The target was a bacterial Pleckstrin homology domain-containing protein.

Target sequence: MTELSPLQWTFISECQIPDDVRDILVSGEEPIAAYKTIRDTAIFTSKRLIVKDAQGLTGKKVETYSLPYKSINMWSTENAGTFDFNSEVELWTRAGHIKIQLKRGIDIRRFDRVIASVLL

Starting nanobody (VHH), numbered sequentially along the chain: QVQLVESGGGVVQPGRSLRLSCAASGFVSRLNTMGWYRQAPGKQRELVASILGLDSEINYADSVKGRFTISRDNSKNTMYLQMNSLKPEDTAVYYCARSDIFYPTGEEDYAYWGQGTQVTVSS

The predicted pose of the binder on its target:
């Protein structure tokens, strides 16, 4: 079997939930929190993480991912070390291993609390 | 279409209690961050208490810690502020607010506001 390539996302800062997010949610789905990505937004909802982020060398393509919380088996957090610029969160999912880089505008402990609040 | 309506304000003597309610209607997430702000005459609006998204954390201004209790009943889409041991310094218009930001840093992060309810504490 061939594994999917690892996904890597970059979250820059928390932001307001986009006005148009309700256009893509299903009945009973509530938006919870949003983060700026390189090109657009990531949204934690009551059911899934929706991520719009640049992929590829030029960053001109924006892909939209829906990651149901039920597919997440485990996550980990790692603070930036003395020589690292970003904190890192890893998700272990049915679709594979996903890495989230958190820019300095995001407190990793607060981010971990958001994940725990939506998953548990 | 989101409407927030405060109630429960009034005039009371120092040391007494009041309970404020904030009822929400319209297309509003019952799971997002909410807060109580107050504004005394001639002062800037200040955060009194907040309850973060998914009931994950509760915060209080230092001036009200131990005296005020925020809570909410998500089944009724209603938030409460129990205000005990009221002081003249608590005299203000009290506003409920809701935020699209899970960790708001100031009042500008709250998208929806009620009209306010007056609380007056005087002897």
């Amino acid at each position: 079997m061939t594994e999917l390539s690892p996904l890597q996302w970059t979250f820059i800062s928390e932001c307001q939930i986009p006005d148009d997010v309700r256009d893509i949610l299903v009945s009973g789905e509530e938006p919870i929190a949003a983060y700026k990505t390189i090109r657009d937004t990531a949204i934690f909802t009551s059911k899934r993480l929706i991520v719009k982020d640049a992929q590829g060398l030029t960053g001109k393509k924006v892909e939209t991912y829906s990651l149901p919380y039920k597919s997440i088996n485990m996550w980990s957090t790692e603070n930036a070390g003395t020589f690292d610029f970003n904190s890192e969160v890893e998700l272990w999912t049915r679709a594979g291993h996903i890495k989230i880089q958190l820019k300095r505008g995001i407190d990793i402990r607060r981010f971990d609390r958001v994940i725990a609040s939506v998953l548990l | 279409q989101v409407q927030l309506v405060e109630s429960g304000g009034g005039v009371v003597q120092p040391g007494r209690s009041l309970r404020l309610s904030c009822a929400a209607s319209g297309f509003v997430s019952r799971l997002n961050t909410m807060g109580w702000y107050r504004q005394a005459p001639g002062k800037q609006r200040e955060l009194v208490a907040s309850i973060l998204g998914l009931d994950s954390e509760i915060n209080y201004a230092d001036s009200v810690k131990g005296r005020f209790t925020i809570s909410r009943d998500n089944s009724k889409n209603t938030m409460y502020l129990q205000m005990n041991s009221l002081k003249p310094e608590d005299t203000a218009v009290y506003y409920c607010a809701r935020s699209d930001i899970f960790y708001p840093t100031g009042e500008e992060d709250y998208a929806y506001w009620g009209q306010g309810t007056q609380v007056t504490v005087s002897s």

All structures and changes in binding described here were computed, not measured.

## Design 1: S29L+N32Y+D100N

S29L+N32Y+D100N was predicted to boost binding and became the baseline. In CDR1, N32 had made no stable contact, whereas Y32 hydrogen-bonded to target E30 and the backbone of target P31. L29 lost the serine's marginal contacts. In CDR3, D100 had packed against target I17, while N100 only grazed target C15, Q16 and I17. In CDR2, S56 gained contact with target R113, and L54 left target I32. This design alone could not apportion the gain among the mutations.

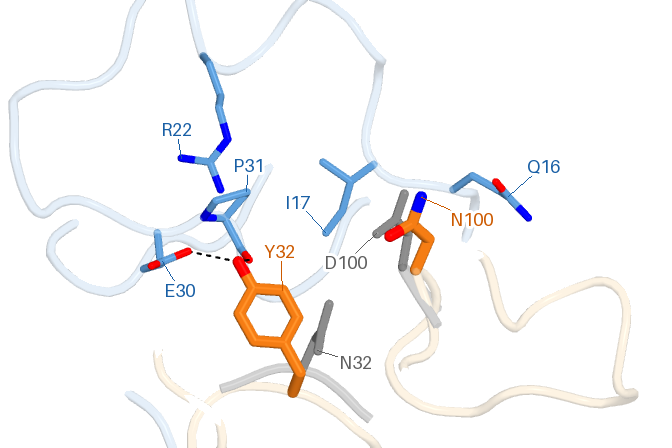
D100N and N32Y near target Q16, I17, E30 and P31, with old side chains in gray, new ones in orange and target residues in blue. Dashes in these pictures mark polar contacts in a single prediction; the text follows the consensus of the predictions, so the two can differ.

## Design 2: Y103T

Relative to the baseline, Y103T weakened the predicted association and was discarded. In CDR3, threonine kept the backbone hydrogen bond to target E14, added another bond to it and still touched target R110, but lost the tyrosine's packing against target V114. Binder L54 and S56 also lost contacts. The added bond apparently could not replace the aromatic ring.

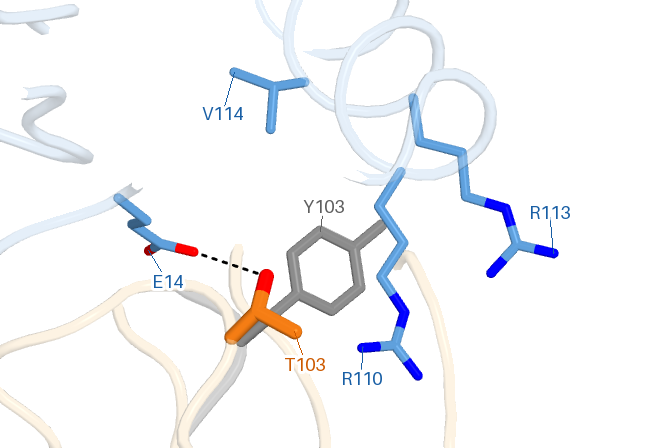
Y103T with target E14, R110, R113 and V114.

## Design 3: I101M

The computed outcome of I101M was improved engagement, and the mutation was kept. Both side chains lay against target loop residues E14, C15 and Q16, while elsewhere in CDR3, D109 gained a hydrogen bond to target Q16. The flexible, unbranched methionine may have fitted this loop more closely.

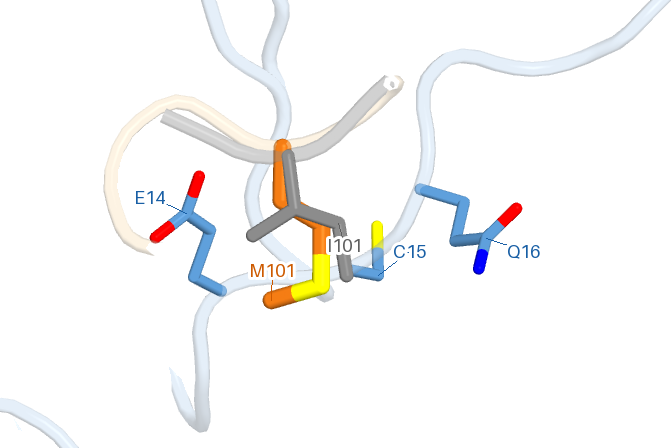
I101M with target E14, C15 and Q16.

## Design 4: V28T

In terms of predicted binding, V28T was an improvement and joined the baseline. The CDR1 valine had only brushed target E30, whereas threonine hydrogen-bonded to it through both backbone and side chain. Threonine resembles valine in shape, so the gain plausibly came from offering the carboxylate a hydroxyl in place of a methyl group.

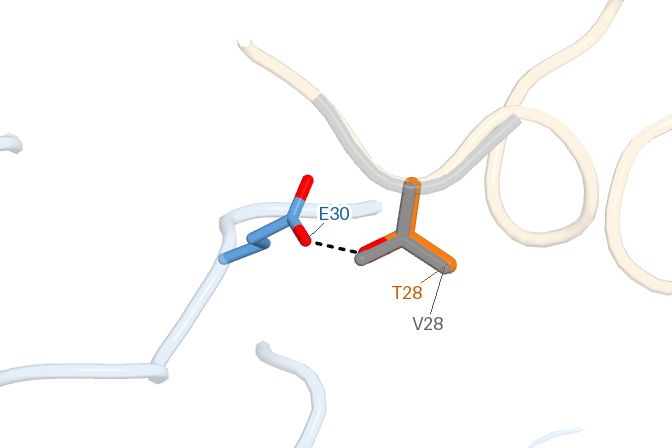
V28T with target E30.

## Design 5: F27R+L31R+E108T

F27R+L31R+E108T made for a much worse predicted binder and was dropped. In CDR1, F27 had scarcely reached target E30; R27 formed a salt bridge with it but also pressed against the like-charged target R22. R31 retained the leucine's contacts with target E30 and I32, and CDR3 position 108 remained peripheral. Binder T28 lost its backbone bond to target E30. Repulsion, or a charge beside the hydrophobic target I32, may have contributed, but neither was tested alone.

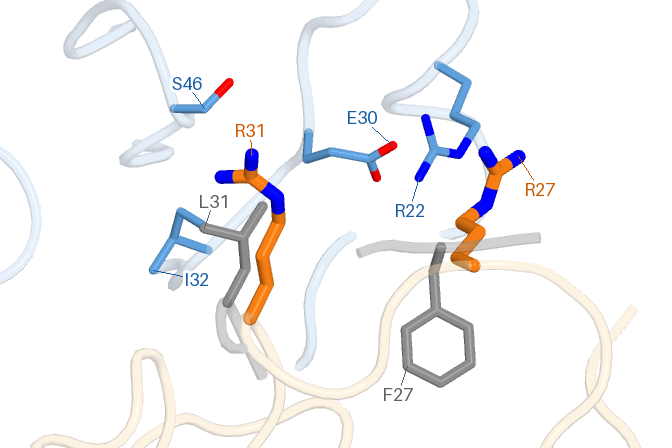
F27R and L31R with target R22, E30, I32 and S46.

## Design 6: N100D

The reversion N100D was predicted to compromise binding, so asparagine stayed. In the current baseline, N100 packed against target Q16 and I17 and bonded to the I17 backbone through both its main chain and its side chain. Aspartate kept only the Q16 packing and main-chain bond, and binder D109 lost its bond to target Q16. A negative charge was probably unwelcome against this stretch of target backbone.

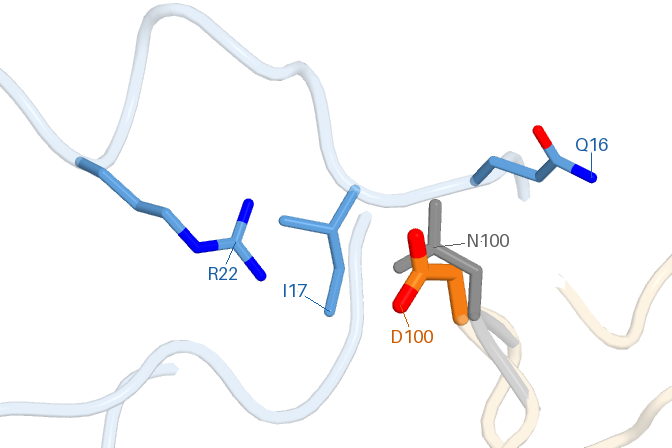
N100D with target Q16, I17 and R22.

## Design 7: S56R+F102N+E108T

S56R+F102N+E108T greatly weakened the modelled association and was rejected. In CDR3, N102 preserved the backbone bond to target E14 but lost the phenylalanine's packing against target I32, A33 and V114. Position 108 stayed marginal. In CDR2, R56 lost the serine's contact with target R113, whose salt bridge shifted from binder E57 to D55. Binder L54 and N100 each lost an interaction too. Vacating a hydrophobic patch and placing arginine near arginine were both plausible causes.

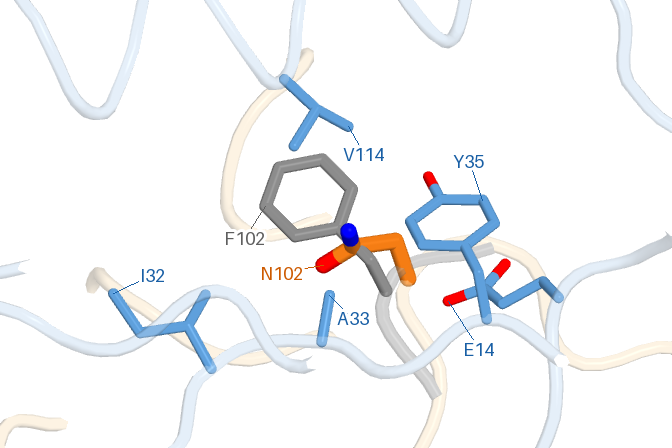
F102N with target E14, I32, A33, Y35 and V114.

## Design 8: D109L

The predicted outcome of D109L was essentially no change, and the baseline stood. Leucine replaced this CDR3 residue's hydrogen bond to target Q16 with packing against the same residue, suggesting that the bond was replaceable.

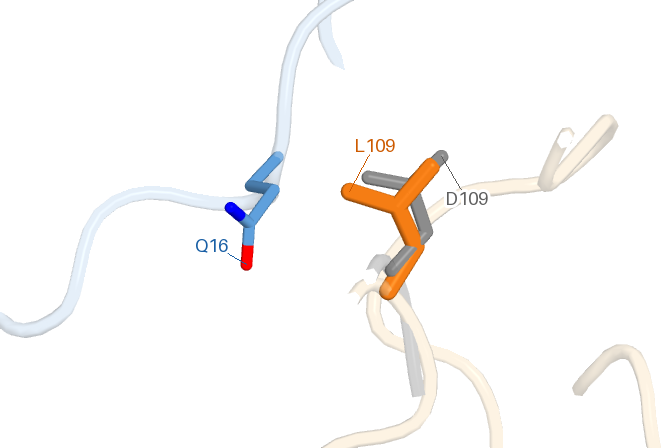
D109L with target Q16.

## Design 9: Y32D

For computed binding, Y32D was a large step backward and was not kept. Tyrosine had packed against target E30 and bonded to both it and the target P31 backbone; aspartate merely grazed P31. Binder T28 also lost its bonds to target E30, as did binder D109 its bond to target Q16. A carboxylate near target E30 was likely repelled, unsettling the neighbouring CDR1 contacts.

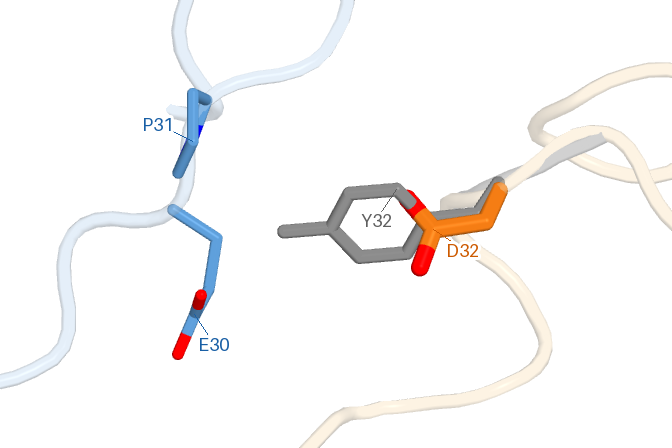
Y32D with target E30 and P31.

## Design 10: N100M

N100M left predicted binding about the same and was not adopted. Like aspartate, methionine kept the packing against target Q16 and the main-chain bond with target I17 but lost the other I17 contacts. Binder E108 gained a backbone bond to target Q16, while F102 lost contact with target A33. This tolerance suggested that aspartate's penalty owed more to its charge than to the missing amide.

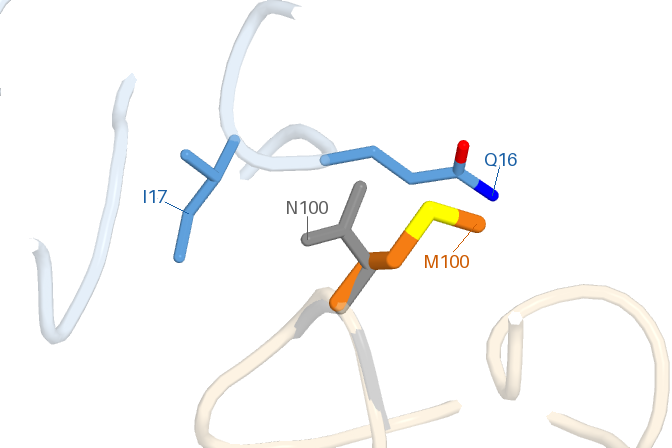
N100M with target Q16 and I17.

## Design 11: Y32L

Y32L appeared neutral in the predictions, and tyrosine was retained. Leucine exchanged the contacts with target E30 and P31 for packing against target I32. Binder N100 lost some of its contact with target I17, and D109 its bond to target Q16. Hydrophobic packing seemingly compensated for the lost hydrogen bonds, which aspartate could not do.

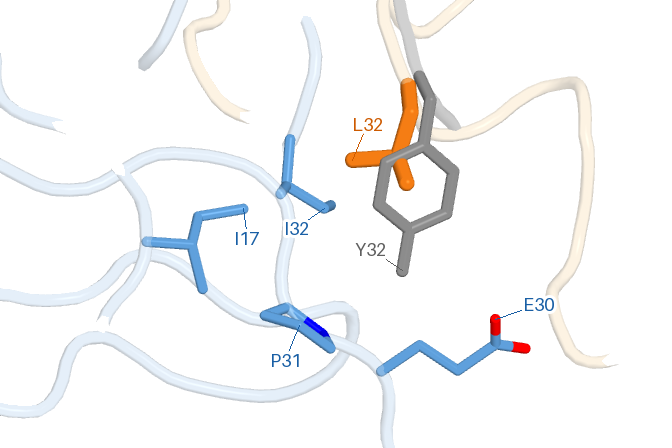
Y32L with target I17, E30, P31 and I32.

## Design 12: Y103R

Relative to the baseline, Y103R sharply weakened the predicted association and was discarded. The backbone bond to target E14 and packing against target R110 disappeared. Arginine formed a salt bridge with target D107 but sat near target R109 and R110, where repulsion probably outweighed it. CDR2 contacts also shifted, with L54 moving from target S117 and V118 to R113 and V114.

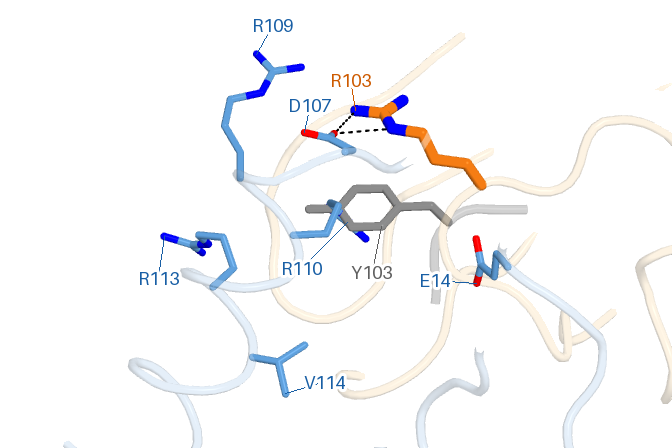
Y103R with target E14, D107, R109 and R110.

## Design 13: Y103M

The computed outcome of Y103M was a large loss of engagement, leaving the baseline in place. Methionine kept both the backbone bond to target E14 and the packing against target R110, so the contacts did not explain the result. A flat aromatic ring may suit that arginine better than a flexible chain does.

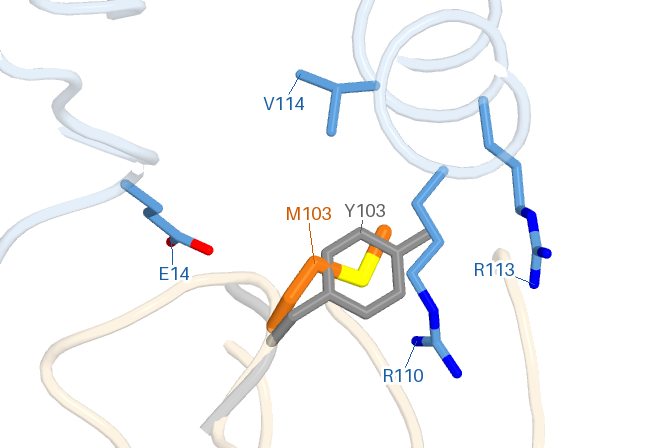
Y103M with target E14, R110, R113 and V114.

## Design 14: Y103T

Y103T, now on a baseline carrying V28T and I101M, was again a step backward in predicted binding and was dropped. Threonine added a hydrogen bond to target E14 but this time lost the packing against target R110, which formed a salt bridge with binder E57. Binder L54 lost contact with target V118. Once more, polar gains did not seem to make up for the ring.

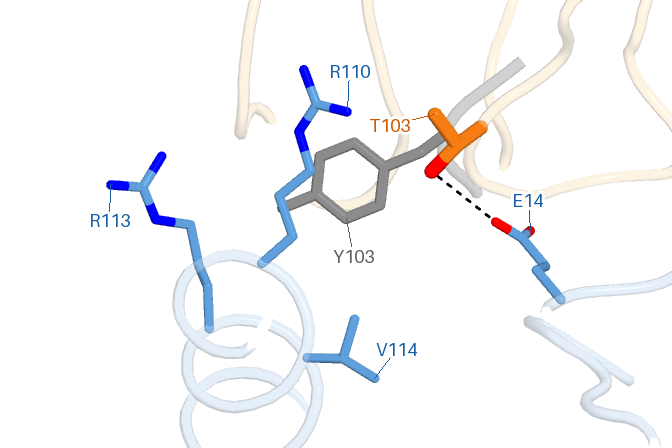
Y103T with target E14, R110, R113 and V114.

## Design 15: M101K+Y103E+E108M

M101K+Y103E+E108M made for a far worse predicted binder and was rejected. Within CDR3, K101 retained the packing against target E14, C15 and Q16, and position 108 still only skimmed Q16. E103 kept the tyrosine's contacts and added a salt bridge with target R110, while N100 gained a bond to target Q16. These contacts did not account for the loss. It was consistent with the other replacements of Y103, although no mutation was isolated.

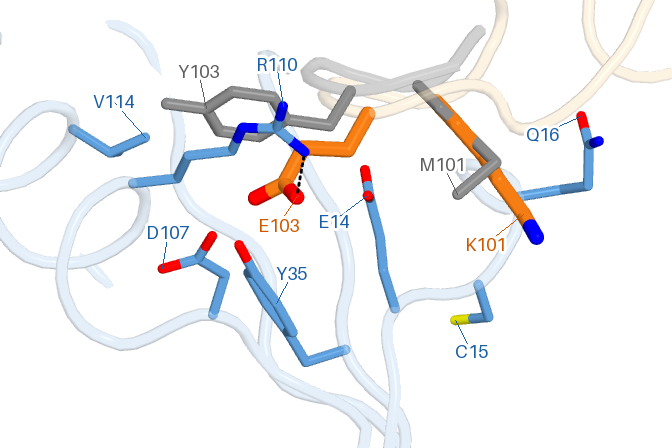
M101K and Y103E with target E14, C15, Q16 and R110.

## Final design

Design 4 was the best overall. It carried V28T+S29L+N32Y+D100N+I101M and was predicted to bind far better than the starting nanobody, with a confidently modelled interface.

Final sequence: QVQLVESGGGVVQPGRSLRLSCAASGFTLRLYTMGWYRQAPGKQRELVASILGLDSEINYADSVKGRFTISRDNSKNTMYLQMNSLKPEDTAVYYCARSNMFYPTGEEDYAYWGQGTQVTVSS

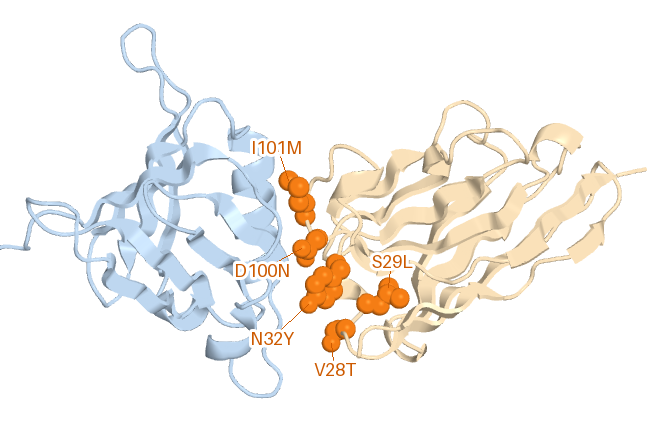
The final complex, with the target in pale blue, the binder in pale orange and side chains that differ from the start as orange spheres.

## What the predictions favored

In CDR3, the predictions favored an uncharged residue at 100 (asparagine or methionine) pairing with the target I17 backbone, and methionine over isoleucine at 101, along target E14 to Q16. F102 covered target I32, A33 and V114, although it was never mutated alone. Y103, against target R110, outperformed every replacement tried, none of them aromatic. Position 109 accepted aspartate or leucine.

In CDR1, they favored a small hydrogen-bond donor at 28 for target E30, and tyrosine or leucine at 32, with L31 resting against target E30 and I32. CDR2 met the target helix through hydrophobic L54 at S117 and V118, and through S56 and acidic E57 at R113.

The predictions disfavored aspartate at binder positions 32 and 100, loss of the CDR3 aromatic rings, and arginine placed near target arginines. New salt bridges did not rescue any design with these features.